The target was a chemotaxis protein from Synechococcaceae.

Target sequence: MSGQSVSFRITRTTEDLAQTVAALSHRLVKLEQRLGALELQLERLSGTPEPDADELRCLESVEVLLADCRALLDQSEDADAVPPMAA

Starting minibinder: SEEEEKIEEELKIIRKFRSALKQIMGQLRYDISRFKRSGSPGFAKILESVLKFLEGFYEDAKKVKTLEELDKVIEDAIEEANQ

Modelled complex:
């Protein structure tokens, strides 16, 4: 490839890599915050012997969060990759 | 003179890429330490995996002398990351 075409691609790749790593770190921080909030909700609910509607919603939220974590783990092996879109 | 300008521009780009990669790795190390302290070692492990990949990438990038060589190293790294 020519030097100028290669130069442009390398510069863009540098920026994309930085953005991808920053985005990954931000997503992990957000997930950590959501897990912490759910943990606090679970601690408040542990004082009751039977689940109510709030406890059931909390459990559903945990399942959604775990699914998000699994999806994120699948992406972490592709630091530069853009997630595939539905085609 | 035009050749010299192109050579200088290539070296600038290579140095800039190495510097940016080193900065990204530094940020990852900071974030890894943060997650360990906050009690999220699984998240730290995710970032450690990324850091390990970038460390290999950086070692390869240190060896290049031309943009063509750097482009090849980048293409190989992207291909590896997509697998």
């Amino acid at each position: 490839m020519s030097g100028q075409s290669v130069s442009f691609r390398i510069t863009r790749t540098t920026e994309d890599l930085a953005q991808t790593v920053a985005a990954l770190s931000h997503r992990l921080v957000k997930l950590e915050q959501r897990l912490g909030a759910l943990e606090l909700q679970l601690e408040r609910l542990s004082g009751t012997p039977e689940p109510d509607a709030d406890e059931l919603r909390c459990l559903e939220s945990v399942e959604v969060l775990l699914a998000d974590c699994r999806a994120l783990l699948d992406q972490s092996e592709d630091a530069d990759a853009v997630p595939p879109m539905a085609a | 003179s035009e050749e010299e300008e192109k050579i200088e521009e290539e070296l600038k780009i290579i140095r800039k890429f190495r510097s940016a990669l080193k900065q990204i790795m530094g940020q990852l190390r900071y974030d890894i330490s943060r997650f360990k302290r906050s009690g999220s070692p699984g998240f730290a492990k995710i970032l450690e995996s990324v850091l390990k990949f970038l460390e290999g990438f950086y070692e390869d990038a240190k060896k290049v002398k031309t943009l063509e060589e750097l482009d090849k190293v980048i293409e190989d790294a992207i291909e590896e990351a997509n697998q």

All structures and outcomes described here were computed, and none was measured experimentally.

## Candidate 1: F57L

Relative to the starting binder, F57L strengthened the predicted association and became the incumbent. F57, on helix 2, had only grazed target L17, and the smaller leucine made no lasting contact at all. The contacts did not explain the gain.

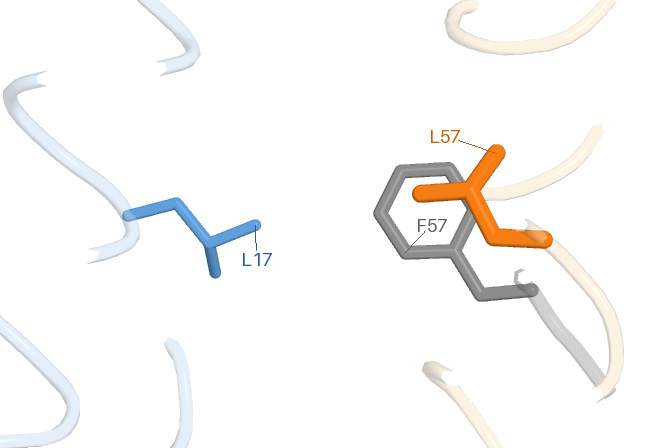
F57L near target L17, with the old side chain gray, the new one orange and target residues blue. Each close-up shows one of several predicted models, with close polar atoms joined by dashes; the text counts only contacts that most of the models share.

## Candidate 2: F43L

With F43L, the binder was predicted to grip the target less well, and the swap was dropped. The phenylalanine on helix 2 had spanned target L28, L31, E32 and L35, whereas leucine reached only E32. In this setting, the smaller side chain probably left the leucine patch poorly covered.

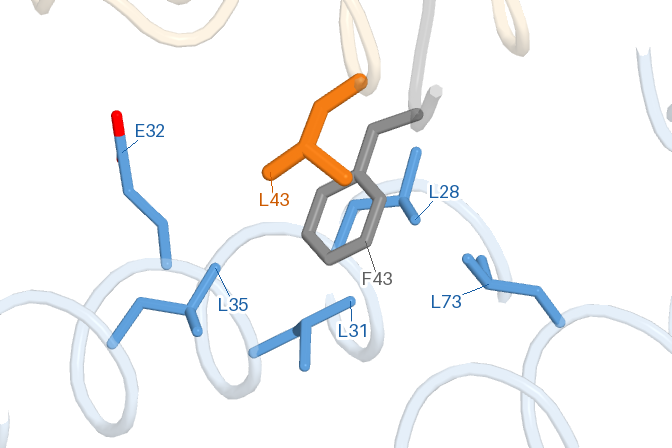
F43L beside target L28, L31, E32 and L35.

## Candidate 3: F35R+S49Y

F35R+S49Y fell far short of the incumbent in the prediction and could not be placed reliably on the target. F35, on helix 1, had rested against target L28, V29 and E32, while S49, on helix 2, only brushed target E77. Putting a charge on that largely hydrophobic patch was a plausible cause, though neither swap was tried alone.

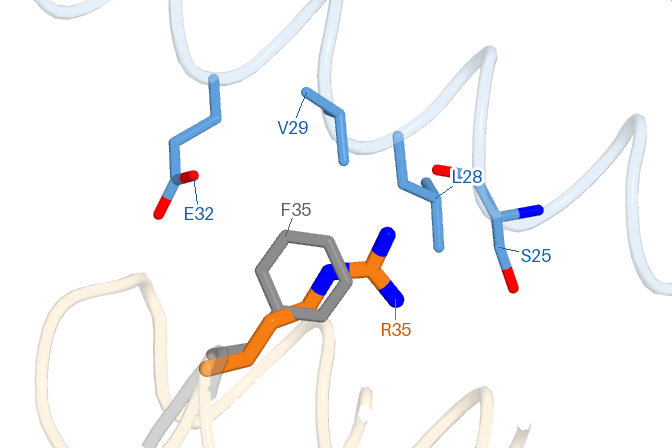
F35R superimposed on the earlier pose, near target L28, V29 and E32.

## Candidate 4: I13D+I24M

I13D+I24M seemed to help predicted binding, and both helix 1 swaps joined F57L in the incumbent. Binder I13 had skimmed target S7 and I10; aspartate hydrogen-bonded to S7, giving that hydroxyl a polar partner. Methionine kept the isoleucine's contacts with target L17 and A18 but lost V21. The new bond may have helped, but the binder also shifted, and the credit could not be divided.

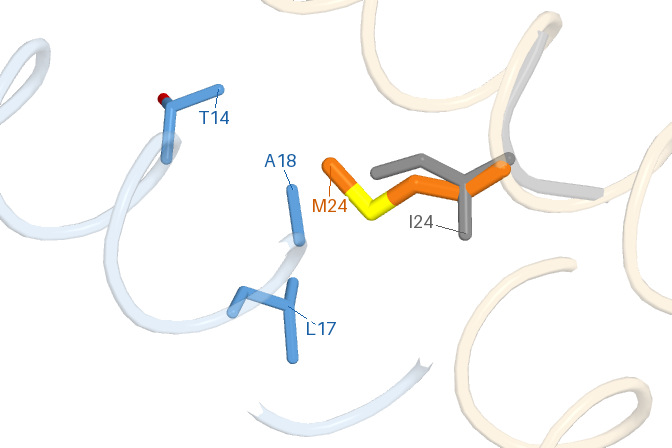
I24M near target T14, L17 and A18, with the old binder superimposed on the new pose.

## Candidate 5: L21I+I46H+A81W

Modelled engagement likely faded sharply with L21I+I46H+A81W, which gave no trustworthy binding mode. L21, on helix 1, had lightly touched target L17; I46, on helix 2, had leaned on target L28; and A81, on helix 3, had no stable partner. A polar histidine at a greasy contact was one suspect, but a branched isoleucine or bulky tryptophan could also have disturbed the binder's helices.

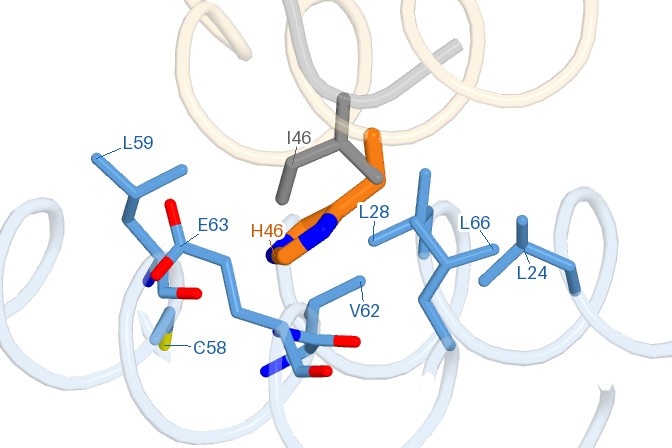
I46H superimposed on the earlier pose, with target residues including L24 and L28.

## Candidate 6: S40Y+L70E

S40Y+L70E brought a large loss of predicted affinity and left the binder's placement uncertain. Loop residue S40 had hydrogen-bonded to target E32, and L70, on helix 3, had sat against target I10. Tyrosine may have been too large for the serine's role, and glutamate is a poor partner for a hydrocarbon, so either could have been responsible.

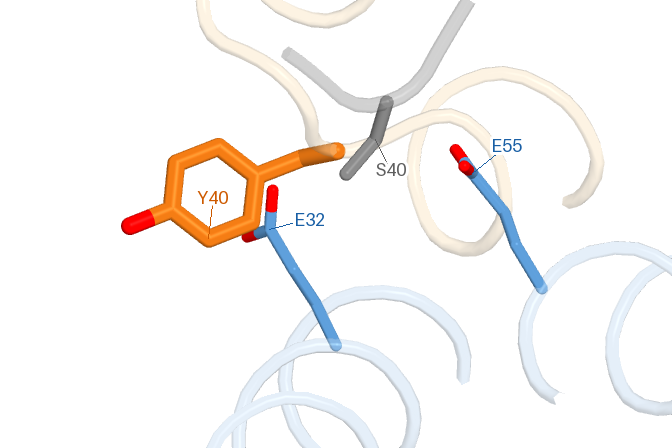
S40Y superimposed on the earlier pose, near target E32 and E55.

## Candidate 7: S38H+P41Q+I46L

Relative to the incumbent, S38H+P41Q+I46L weakened the computed association. At the end of helix 1, histidine still touched target E32 but lacked the serine's hydrogen bond. On helix 2, position 41 stayed out of contact, while residue 46 traded target L28 for L24 and L73. The whole binder moved as well, obscuring any single cause.

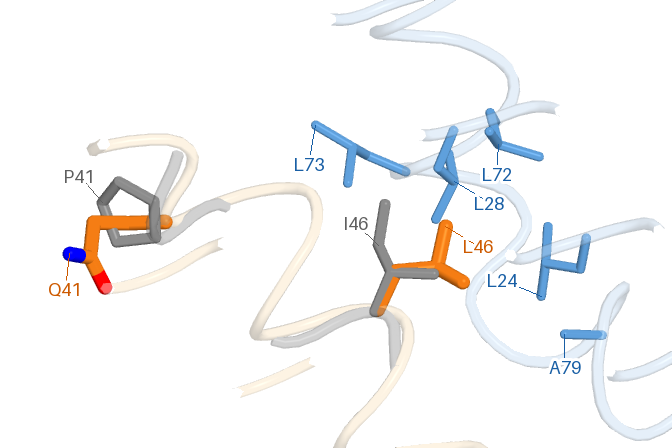
I46L and P41Q with target L24, L28 and L73, the old binder superimposed on the new pose.

## Candidate 8: S38H+S40A+E75R

With S38H+S40A+E75R, the modelled grip was worse. This time binder H38 kept the hydrogen bond to target E32, but alanine in the loop had no hydroxyl to preserve the one from S40. On helix 3, the previously unengaged position 75 now put a positive charge near target R9. Both the lost bond and the repulsion could have contributed.

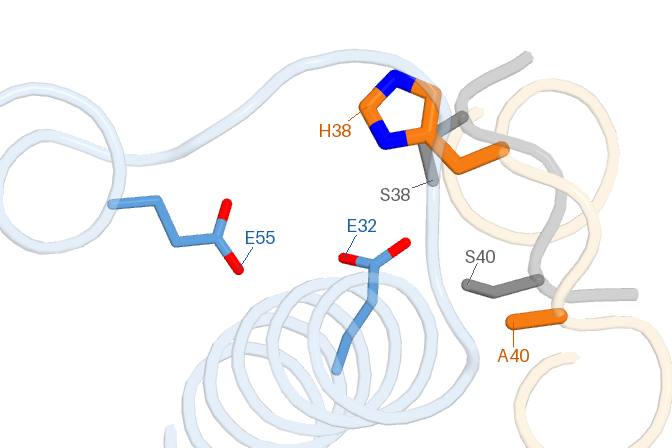
S38H and S40A near target E32 and E55.

## Candidate 9: F17W+P41L+A81S

F17W+P41L+A81S underperformed the incumbent by a wide predicted margin. Tryptophan on helix 1 retained the phenylalanine's contacts with target I10 and T14 and added a hydrogen bond to T14, while binder positions 41 and 81 stayed unengaged. Elsewhere, binder D71 gained target I10, but binder D13 lost its bond to target S7. The larger ring may have unsettled its neighbour, though the contacts hardly accounted for so large a drop.

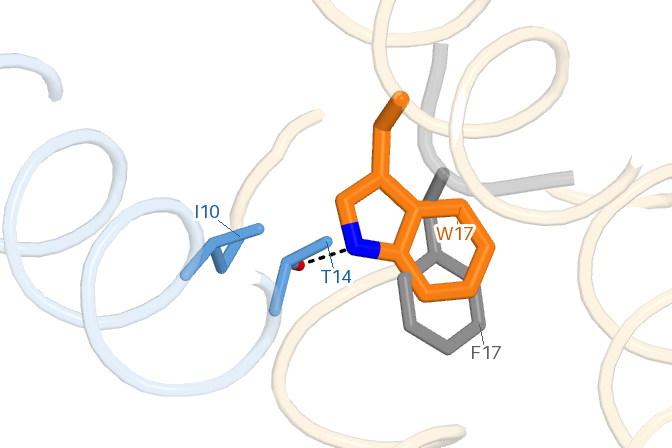
F17W beside target I10 and T14.

## Candidate 10: G39K+L67K+N82E

G39K+L67K+N82E seemed to hurt predicted binding. On helix 3, L67 had lain against target S7 and I10; lysine kept I10 and hydrogen-bonded to S7 and the backbone of target G3. Binder position 82 remained uninvolved. In the loop, K39 made a new glancing contact with target E32, and S40 lost its bond to that glutamate, perhaps because replacing glycine reshaped the turn.

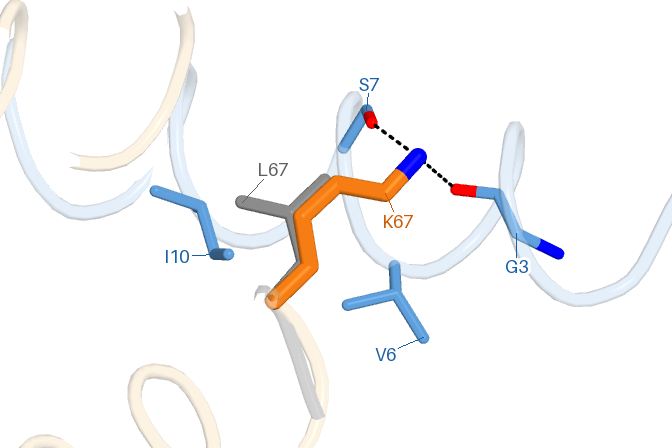
L67K near target G3, S7 and I10, with the old binder superimposed on the new pose.

## Candidate 11: F43Y+D71E+A81S

The F43Y+D71E+A81S candidate's computed engagement likely faded. Tyrosine covered target L28, L31 and E32 as phenylalanine had. On helix 3, E71 preserved the contact with target V6 and the salt bridge to R9, S81 newly grazed target E77, and I74 lost target I10. A hydroxyl beside the leucine patch might have been costly, but these modest changes gave no clear explanation.

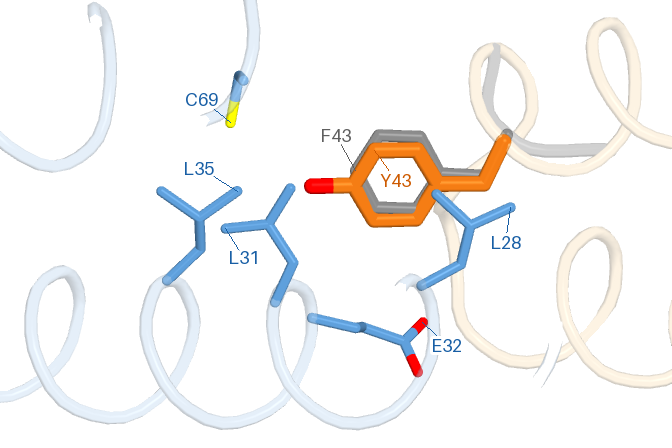
F43Y near target L28, L31 and E32, with the old binder superimposed on the new pose.

## Candidate 12: L28S+F43Y

L28S+F43Y produced a large loss of predicted affinity, with no dependable arrangement of the complex. The binder's own L28, midway along the helix 1 contact face, had covered target V21, and a small polar serine could hardly replace that surface. Still, tyrosine also altered the ring facing target L28, L31 and E32, so the serine's share remained unknown.

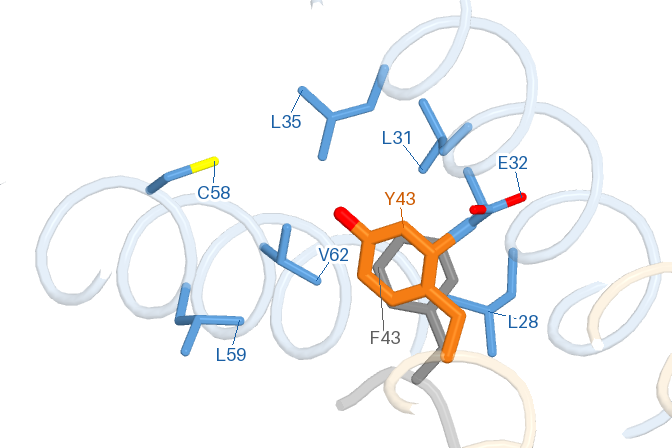
F43Y with target L28, L31, E32 and L35.

## Candidate 13: F43M

Relative to the incumbent, F43M greatly weakened the predicted association. The ring had lain across target L28, L31 and E32, and with methionine the binder no longer docked convincingly. Since leucine had also fared worse as a lone swap, hydrophobicity by itself was apparently not enough at this position.

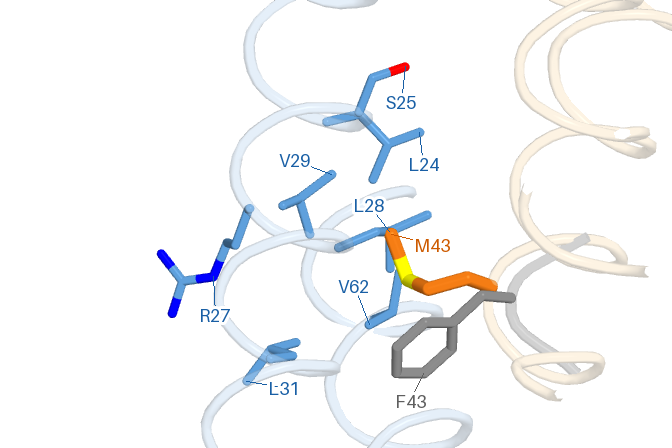
F43M superimposed on the earlier pose, near target L24, L28 and L31.

## Candidate 14: F43L+L47S+I78F

With F43L+L47S+I78F, the binder was predicted to grip better, and all three swaps entered the incumbent. The binder settled differently, with L43 meeting target L31, E32 and L35 and giving up L28. Nearby on helix 2, L47 had covered target L24 and L28, whereas serine merely brushed L28. On helix 3, F78 reached target T13, where isoleucine had made no lasting contact.

Binder M24 also gained target V21, and binder R34 lay along target V29 and E32, although the loop's S40 bond was lost. F43L had hurt on its own, so its companions, or the swaps at 13 and 24 adopted since, probably allowed a fit that accommodated leucine.

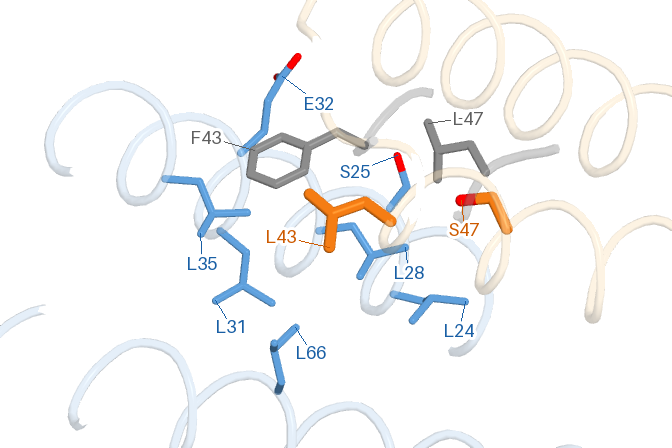
F43L and L47S near target L24, L28, L31, E32 and L35.

## Candidate 15: E9S+V64T

E9S+V64T performed about like the incumbent in the prediction and was not adopted. Neither position 9 on helix 1 nor position 64 in a binder loop engaged the target steadily before or after, consistent with the neutral result.

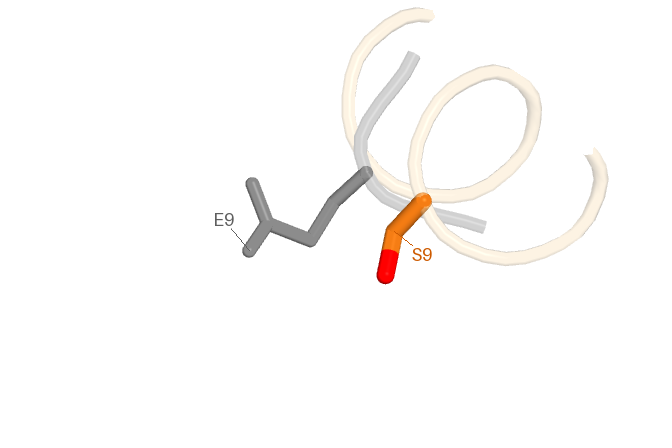
E9S, with no target residue close enough to draw.

## Candidate 16: D13E+M24I+L43F

D13E+M24I+L43F appeared to hurt modelled binding. Glutamate kept the bond to target S7, isoleucine kept target L17, A18 and V21, and the restored ring added target L28 and C69. Binder S40 even regained its bond to target E32. However, binder F17 lost target T14, and binder R34 and S38 no longer nestled against E32. Those losses along helix 1 may have outweighed the gains.

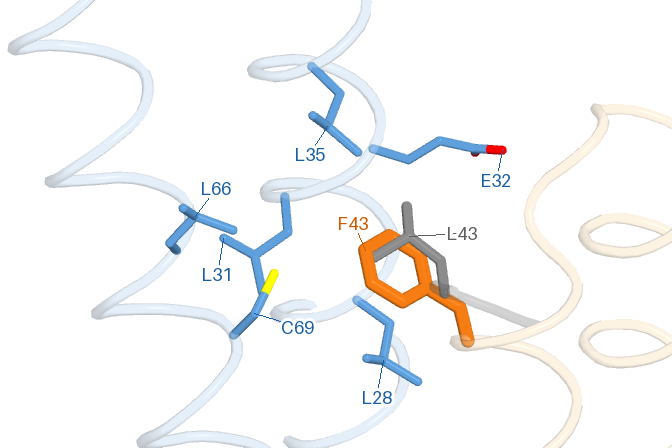
L43F among target L28, L31, E32, L35 and C69.

## Candidate 17: D71E

Predicted engagement likely remained steady with D71E, and the incumbent kept its aspartate. The longer acid on helix 3 preserved the salt bridge to target R9 and the contact with V6. It also reached target I10, while binder L67 moved from I10 to V6, apparently an even exchange.

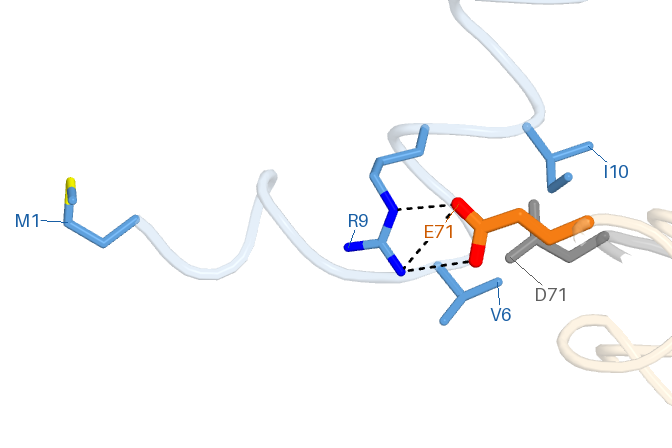
D71E near target V6, R9 and I10.

## Candidate 18: R34G

R34G gave a loss of predicted affinity and was discarded. The arginine on helix 1 had lain along target V29 and E32 and formed a salt bridge with the latter; glycine scarcely reached E32. Losing both charge pairing and buried surface probably explained the result, and glycine may also have loosened the helix.

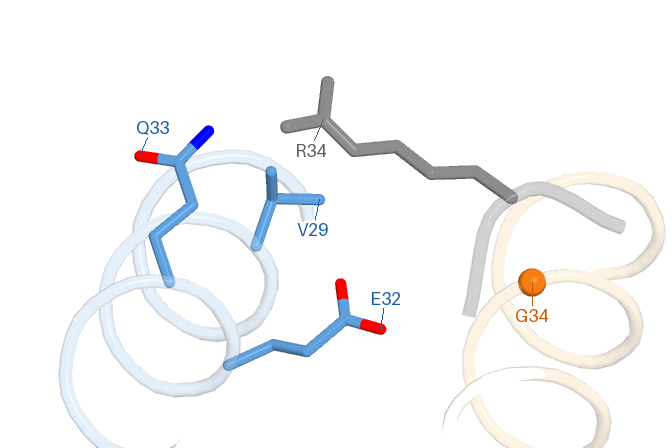
R34G near target V29, E32 and Q33.

## The final design and what the target favored

Candidate 14 was the best overall, carrying I13D+I24M+F43L+L47S+F57L+I78F. It was predicted to be far better than the start, with moderate confidence in its interface.

Final sequence: SEEEEKIEEELKDIRKFRSALKQMMGQLRYDISRFKRSGSPGLAKISESVLKFLEGLYEDAKKVKTLEELDKVIEDAFEEANQ

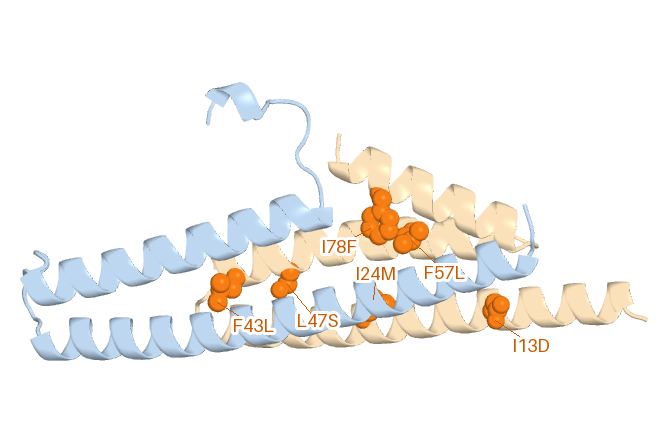
The final complex, with the target pale blue, the binder pale orange and side chains that differ from the start as orange spheres.

The predictions favored a long hydrophobic face with polar partners at its ends. At one end, binder L67, L70 and I74 gathered around target I10, with binder F17 and F78 against target T14 and T13, respectively. In the middle, binder M24, L28 and L54 covered target L17, A18 and V21. At the other end, binder F35, L43 and I46 covered the patch formed by target L28, V29, L31 and L35.

The favored polar partners were binder D13 for target S7, binder D31 for target S25, and either acid at binder position 71 for target R9. Target E32 was met by binder R34 and S38, with the arginine's value supported by a lone swap. The bond from binder S40 was dispensable in the final arrangement.

Binder position 43 called for a hydrophobic side chain matched to its surroundings: phenylalanine beat leucine and methionine as lone swaps, yet leucine served alongside S47 and F78. The predictions disfavored combinations that put polar or charged residues at binder positions 28, 35, 46 or 70, or a positive charge near target R9, although none of those swaps was isolated. Added hydrogen bonds were no guarantee of improvement when contacts were lost elsewhere.